The target is the Stage 0 sporulation protein A homolog from Heliobacterium.

Target sequence: MPKKVLIVDNSQFMRLLLKKMLIGTEYVVHEASSGSEAIYLWKSIQPDIATVDISMPEMDGFETIKAIKVLYPGAKIIVCSARNHESTVDDALRAGAVDYLVKPITKEKLLSMLKKIL

Starting binder sequence: SEEDEEEEEILAKFFEDNPDFAEFYYSLMSEIEEGDLDEEELEALEKLFKKLERALVELAEKQDGDKELQEKIADIILELSEKVEEIKEKQEEQ

Backbone model:
């Protein structure tokens, strides 16, 4: 069964960019433009992993991660962040993320992370 | 290469409106061409790429109604990212 990746970001362009990194790979890509949409879609898609951008100004990415983990305790979530400060990393892990990626995200880093976790 | 000429035309138009980013782009290309970077130069290269990537993302987000342009900008970002990663790998092997 192909692994399903849910990309959660309110930026259409950022979703396009990450989706292009996964073209030609074994992953099936789904998108959500908000935390609310991600939580809603989780039931039907049951993704194997999600990337959640916490840099979104209109969306609290940490609260999204927490909500998903409450509903789906086994959910695997990678946080994408513009900042690599120690407090940001700690907050992501406390929210329930399994790991984090610092922007700019590269194809090599994304694929290596997916392979490591899945 | 001739396959990249369309991308260069897009960048040139962008740079006419955003000369500060032209400087970042050409600085990045100069560092990539040198190819034999010490640790301080590699850190500067990564900072330049981060600034350029952020600017290209912001440009692309302003073009929400022009999917073709967004696709080309995404390709440019990915190509730049690959070049930076290649230099990082070369430096780490040394």
């Amino acid at each position: 069964m192909p692994k399903k990746v849910l990309i959660v970001d309110n930026s259409q362009f950022m979703r396009l960019l990450l989706k292009k990194m996964l073209i030609g790979t074994e992953y099936v890509v789904h998108e959500a433009s908000s935390g609310s949409e991600a939580i809603y879609l989780w039931k039907s898609i049951q993704p194997d992993i999600a990337t959640v951008d916490i840099s979104m100004p209109e969306m609290d990415g940490f609260e999204t991660i927490k909500a998903i983990k409450v509903l789906y305790p086994g959910a695997k979530i990678i946080v994408c962040s513009a900042r690599n400060h120690e407090s940001t990393v700690d907050d992501a892990l406390r929210a329930g993320a399994v790991d984090y990626l610092v922007k700019p995200i590269t194809k090599e880093k994304l694929l290596s992370m997916l392979k490591k976790i899945l | 290469s001739e396959e990249d000429e369309e991308e260069e035309e897009i960048l040139a138009k962008f740079f006419e409106d955003n000369p500060d980013f032209a400087e970042f782009y050409y600085s990045l290309m100069s560092e990539i061409e040198e190819g034999d970077l010490d640790e301080e130069e590699l850190e500067a290269l990564e900072k330049l790429f981060k600034k350029l990537e952020r600017a290209l993302v912001e440009l692309a987000e302003k073009q929400d109604g022009d999917k073709e342009l967004q696709e080309k900008i995404a390709d440019i970002i990915l190509e730049l990212s690959e070049k930076v990663e290649e230099i990082k790998e070369k430096q780490e092997e040394q």

All structures and outcomes described here are computed predictions, not measurements.

## Mutant 1: E53A+Q70M+E71S

The starting binder is the first parent. Its Glu53 rests on target Pro104 and its Gln70 on target Phe13, while its Glu71 touches target Leu16 and forms a salt bridge with Lys20. By the model, the mutant is less likely to bind and is dropped. Met70 still meets Phe13 and Ser71 hydrogen-bonds to Lys20, but binder Ala53 and Phe49 both lose Pro104. The lost packing and salt bridge may each contribute.

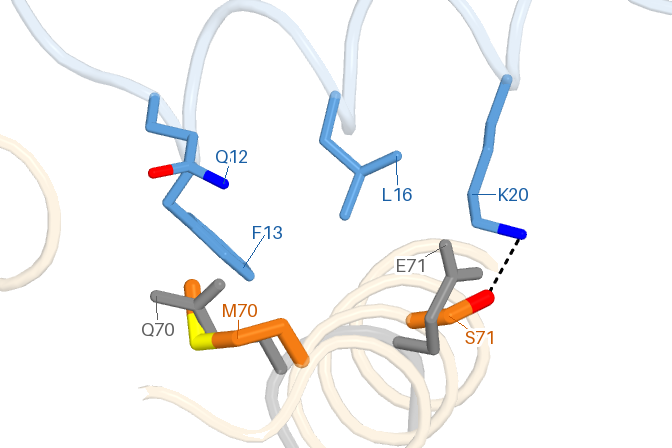
Q70M and E71S, with old side chains in gray, new ones in orange, and target Gln12, Phe13, Leu16 and Lys20 in blue. Dashes in these pictures mark polar contacts in a single prediction; some don't hold up in repeat predictions, and the text doesn't count them.

## Mutant 2: E71D+A74V+S81M

Besides shortening Glu71, this mutant enlarges Ala74, which lies against target Phe13 and Lys20, and Ser81, which grazes target Thr106. The model finds it far less likely to bind and cannot place it reliably on the target. Branched valine may crowd a space that suits alanine, though its effect is not isolated.

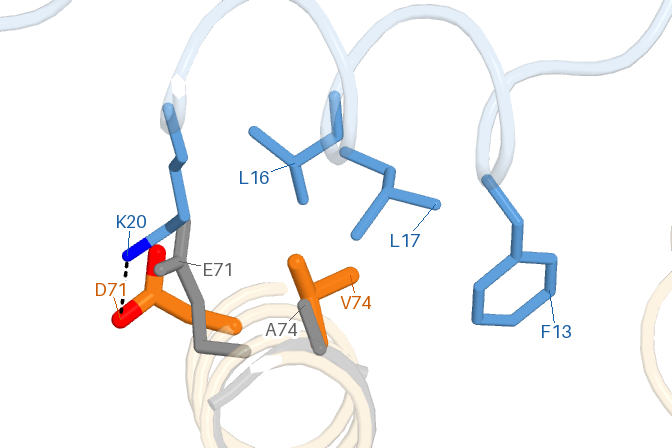
A74V and E71D beside target Phe13, Leu16, Leu17 and Lys20.

## Mutant 3: I77W+E85T

The parent's Ile77 sits against target Phe13 and Leu17, and its Glu85 touches target Thr106 near the like-charged Glu108. Predicted binding becomes far less likely, with no dependable pose. Tryptophan may be too bulky here, outweighing any relief from removing a repulsive charge.

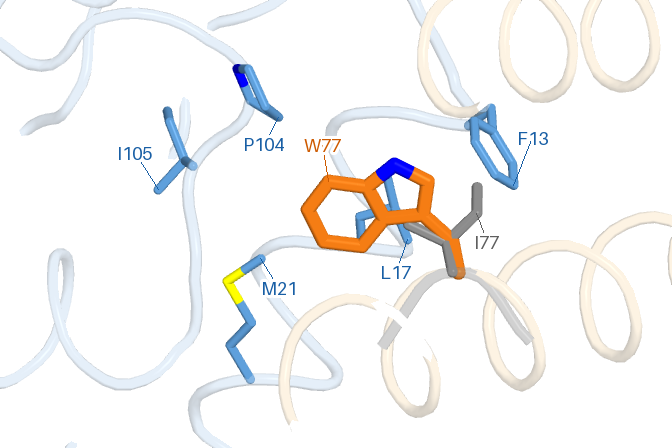
I77W among target Phe13, Leu17, Met21, Pro104 and Ile105.

## Mutant 4: Q70V+D75Q+E85D

Binder Gln70 and Glu85 contact target Phe13 and Thr106 respectively, and binder Asp75 forms a salt bridge with target Lys20. This mutant, too, is far less likely to bind, by the model. Its contacts are uncertain, but neutral glutamine cannot keep that salt bridge, which is one plausible cost.

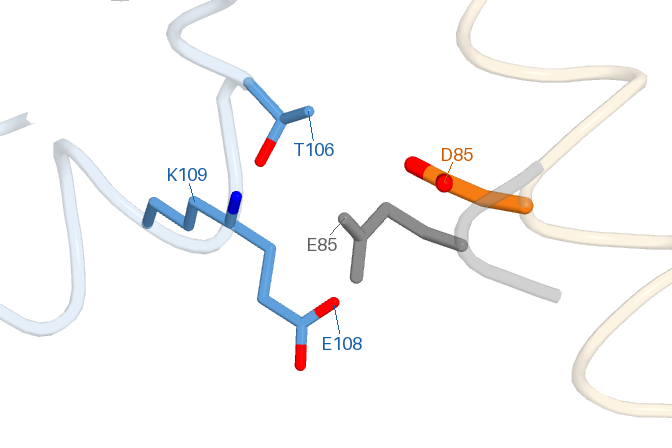
E85D near target Thr106, Glu108 and Lys109.

## Mutant 5: E61Q+I77L+S81A

The parent's Glu61 hydrogen-bonds to target Ser11, its Ile77 meets target Phe13 and Leu17, and its Ser81 brushes target Thr106. The model rates binding far less likely and settles on no clear pose. The changes look mild, but leucine branches differently from isoleucine, so shape may matter as well as hydrophobicity.

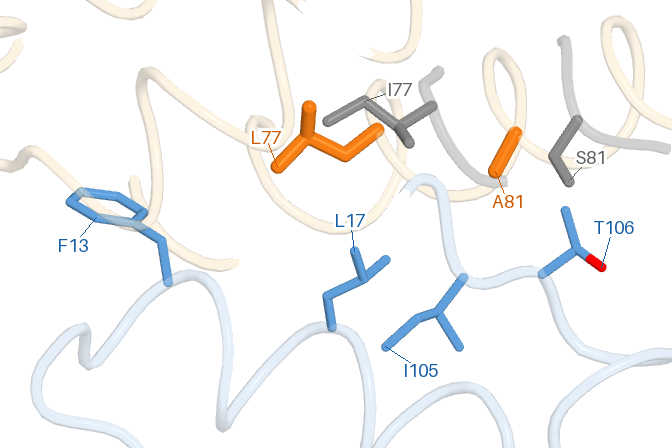
I77L and S81A with target Phe13, Leu17, Ile105 and Thr106.

## Mutant 6: E71D+E89I

Binder Glu71 reaches target Leu16 and Lys20, while binder Glu89 lies near the negative charge of target Glu108. The mutant is about as likely to bind as the parent, by the model, and is not kept. Asp71 preserves the salt bridge, binder Ala74 picks up Leu16, and Ile89 makes no lasting contact. This suggests that mutant 2 suffers mainly from A74V or S81M.

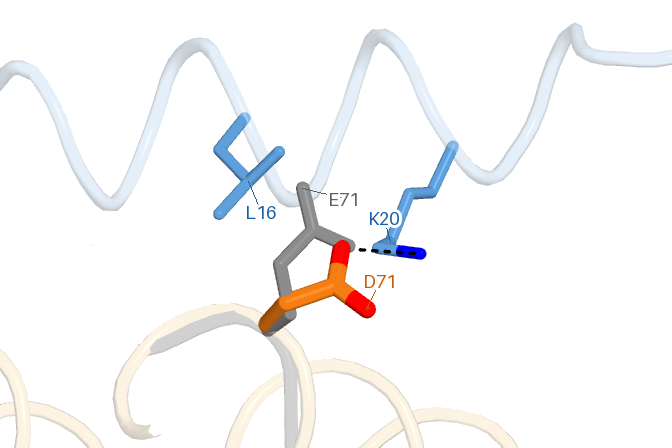
E71D beside target Leu16 and Lys20.

## Mutant 7: E53L+E61R+E71R

These binder glutamates contact, in order, target Pro104, Ser11, and the pair Leu16 and Lys20. Replacing them makes the design far less likely to bind in the model, and no trustworthy pose emerges. Arg71 would put a positive charge beside Lys20, possibly turning attraction into repulsion.

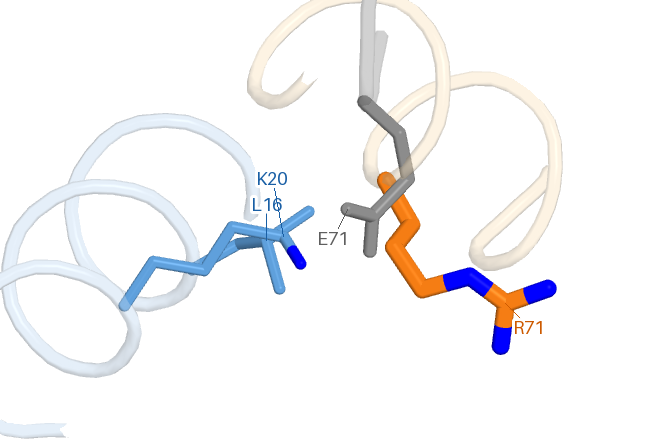
E71R beside target Leu16 and Lys20.

## Mutant 8: E53D+E71R

Glu71, a partner of target Lys20, again becomes arginine, while Glu53, on target Pro104, is only shortened. Binding is again far less likely by the model, with the placement unresolved. The shared charge reversal is a natural suspect, although both mutants also alter binder position 53.

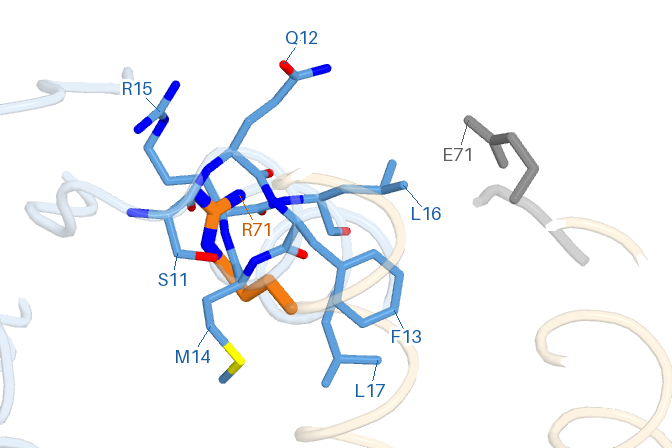
E71R laid onto the parent's pose, with target residues Ser11 through Leu17.

## Mutant 9: Q70Y+E71V

In the parent, Gln70 touches target Phe13, and Glu71 spans target Leu16 and Lys20. The model judges the mutant far less likely to bind and offers no firm pose. Valine cannot pair with the lysine's charge, and tyrosine may be hard to fit beside Phe13.

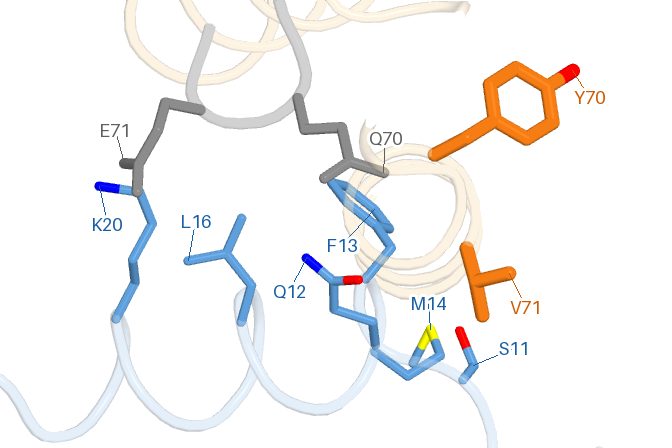
Q70Y and E71V laid onto the parent's pose, near target Gln12, Phe13, Leu16 and Lys20.

## Mutant 10: E53V+D64Q+I77L

Binder Asp64, in a loop, only skims target Gln12. It changes along with Glu53, on target Pro104, and Ile77, on target Phe13 and Leu17. The result is far less likely to bind, by the model, so the starting design remains the parent. No reliable contacts explain this, though I77L also appears in mutant 5.

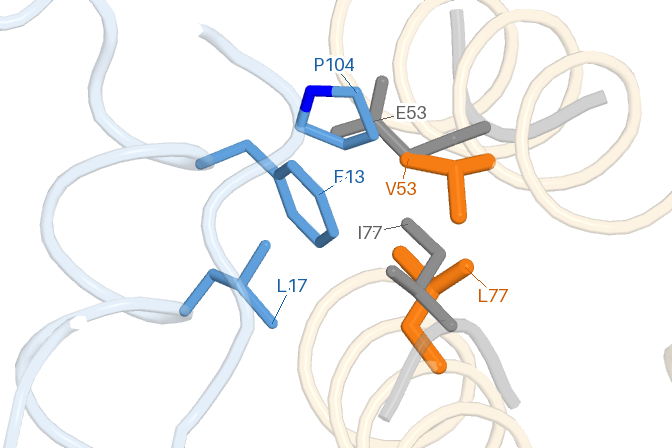
I77L and E53V with target Phe13, Leu17 and Pro104.

## Mutant 11: F24H+S81Q+E82D

Binder Phe24 and Glu82 have no stable target contact, and Ser81 just reaches target Thr106. By the model, this mutant is more likely to bind, and it becomes the parent.

Gln81 lies against Thr106 and hydrogen-bonds to the backbone of target Ile105 and Lys107, while His24 and Asp82 make no lasting contact. Binder Phe49 loses target Pro104, but binder Lys88 and Glu89 no longer sit near like charges. Glutamine's longer polar reach is the likeliest benefit, although it is not tested alone.

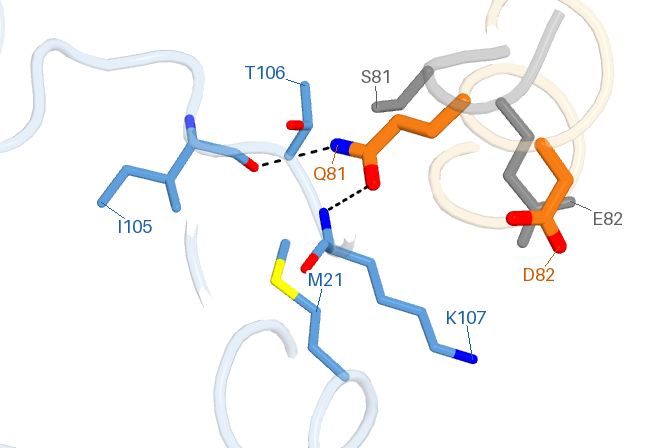
S81Q and E82D with target Met21, Ile105, Thr106 and Lys107.

## Mutant 12: F21Y+K67E+L78V

The parent's Leu78 nestles against target Leu17, Lys20 and Met21, whereas its Phe21 and Lys67 have no regular target partner. Modelled binding is less likely, and the changes are discarded. Val78 only brushes the residues that leucine covers, Glu67 grazes target Gln12, and Tyr21 stays unengaged. Valine is probably too short for this hydrophobic patch.

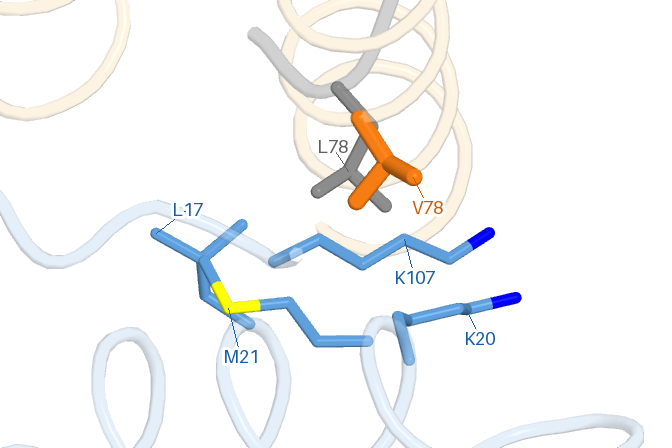
L78V facing target Leu17, Lys20, Met21 and Lys107.

## Mutant 13: F21Y+K67E

The same changes to binder Phe21 and Lys67, both without steady target contacts, now come with Leu78 intact. The model finds binding about as likely as for the parent, which stays. Neither new residue engages the target, and the comparison points to L78V as the cost in mutant 12.

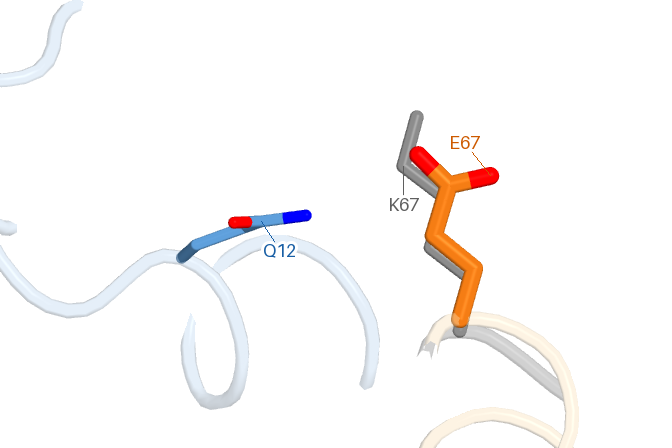
K67E near target Gln12.

## Mutant 14: F21Y+E23I+S30R

Phe21, Glu23 and Ser30 lie on the binder's second helix, and none consistently touches the target. This combination is more likely to bind, by the model, and is carried forward as the parent.

The pose shifts. Tyr21 meets target Phe13 and Ile23 rests on target Lys103 and Pro104, while Arg30 finds no partner. Binder Asp20 now reaches target Phe13 and Met14, near the like-charged Asp9, and Lys50 and Val57 on the binder's third helix lose their contacts. Since F21Y does little in mutant 13, the nonpolar Ile23 may be what draws the second helix in, perhaps with tyrosine's help.

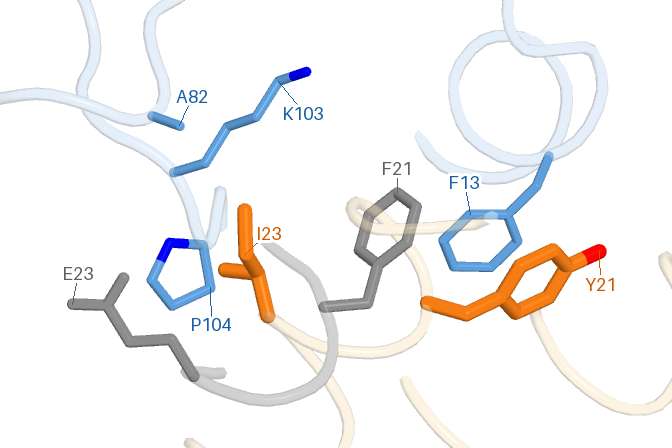
E23I and F21Y, with the old binder laid onto the new pose, beside target Phe13, Ala82, Lys103 and Pro104.

## Mutant 15: Q70L+E71I+I73E

In this parent, Gln70 lightly touches target Gln12, Phe13 and Leu16, Glu71 lies along target Leu16 and Lys20, and Ile73 grazes Phe13. The model makes the mutant far less likely to bind, with no credible pose, and it is set aside. Burying a charge beside the aromatic ring could be costly, as could losing a polar neighbor for Lys20.

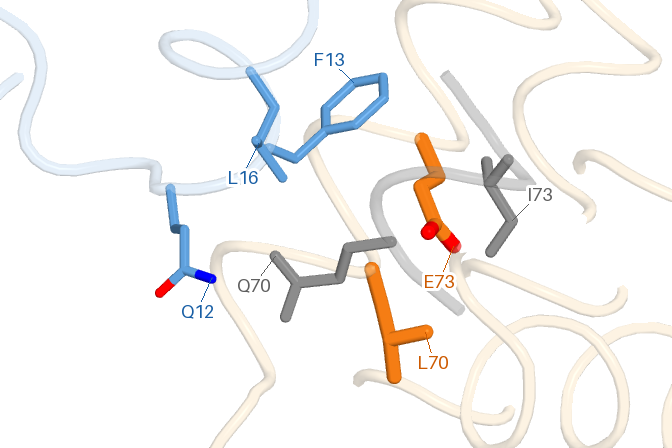
I73E and Q70L laid onto the parent's pose, with target Gln12, Phe13 and Leu16.

## Mutant 16: D20N+Q70D

Binder Asp20 touches target Phe13 and Met14 and forms a salt bridge with Lys103, but sits close to target Asp9. Binder Gln70 makes only glancing contacts. The mutant is more likely to bind, according to the model, and takes over as parent.

Asn20 keeps Phe13 and Met14 and hydrogen-bonds to Lys103. Asp70 hydrogen-bonds to target Gln12 and leans on Phe13, while binder Lys67, Ile73 and Ile77 gain contacts with target Gln12, Phe13 and Leu17 respectively. Both relief of repulsion and closer packing may help.

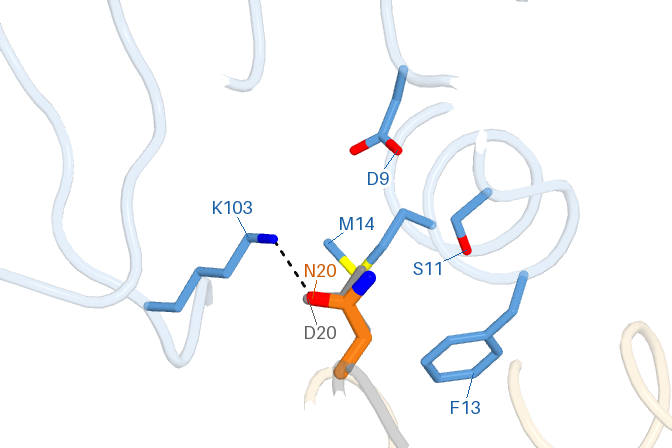
D20N among target Asp9, Ser11, Phe13, Met14 and Lys103.

## Mutant 17: E6V+D70M+E71S

The parent's Glu6 has no stable target contact, its Asp70 engages target Gln12 and Phe13, and its Glu71 touches target Leu16 and Lys20. The predicted likelihood of binding is essentially unchanged, so the parent stays. Met70 spreads over Gln12, Phe13 and Leu16, Ser71 hydrogen-bonds to Lys20, and binder Asn20 adds a hydrogen bond to target Ser11. The contacts just gained by Lys67, Ile73 and Ile77 disappear, perhaps cancelling the benefit.

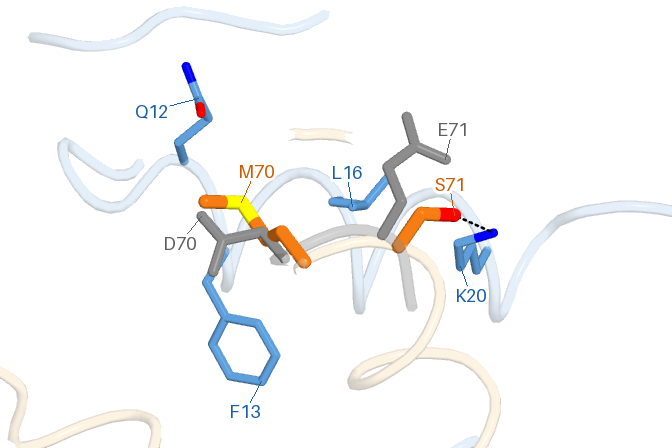
D70M and E71S with target Gln12, Phe13, Leu16 and Lys20.

## Mutant 18: D70M+E71S

Asp70, on target Gln12 and Phe13, and Glu71, on target Leu16 and Lys20, now change without E6V. By the model, the mutant is about as likely to bind as the parent, and it is not adopted. Its contacts match those of mutant 17, so E6V appears irrelevant. Both new residues also occur in mutant 1, which casts suspicion on E53A there, although that parent sits differently.

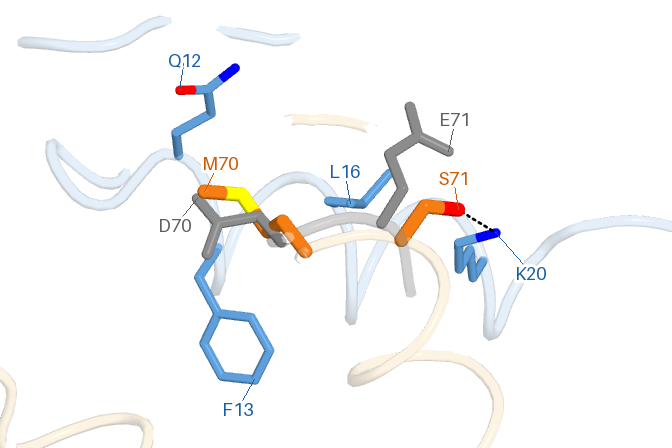
D70M and E71S beside target Gln12, Phe13, Leu16 and Lys20.

## What the predictions favor

Mutant 16 is the best design overall. It has a confidently predicted interface and, by the model, is far more likely to bind than the start. It carries D20N+F21Y+E23I+F24H+S30R+Q70D+S81Q+E82D.

Final binder sequence: SEEDEEEEEILAKFFEDNPNYAIHYYSLMREIEEGDLDEEELEALEKLFKKLERALVELAEKQDGDKELDEKIADIILELQDKVEEIKEKQEEQ

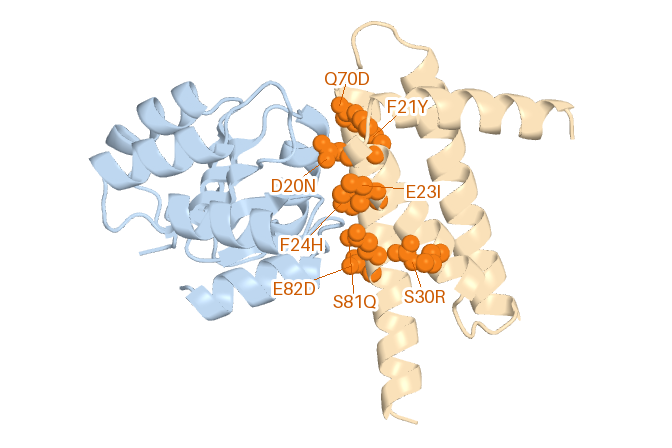
The final complex, with the target in pale blue, the binder in pale orange, and side chains that differ from the start as orange spheres.

The predictions favor a binder whose second and fourth helices cover the target's hydrophobic Phe13, Met14, Leu17, Met21 and Pro104. The second helix supplies aromatic Tyr21, nonpolar Ile23, small Ser27 and His24, which in the final pose lies against Met14, Leu17 and Pro104. The fourth supplies small Ala74 and aliphatic Ile73, Ile77 and Leu78.

Around this core, they favor polar side chains matched to their partners. Binder His24 and Gln81 hydrogen-bond to the backbone of target Ile105, neutral Asn20 bonds to target Lys103, and acidic Asp75 pairs with target Lys20. Binder positions 70 and 71 allow some choice, with methionine and serine doing about as well as aspartate and glutamate.

The clearest change to avoid is shortening binder Leu78 to valine. With less certainty, because these changes come only in combinations, the predictions also disfavor reshaping Ile77, enlarging Ala74, charging position 73, neutralizing Asp75, or putting arginine or a branched nonpolar residue at position 71, beside target Lys20.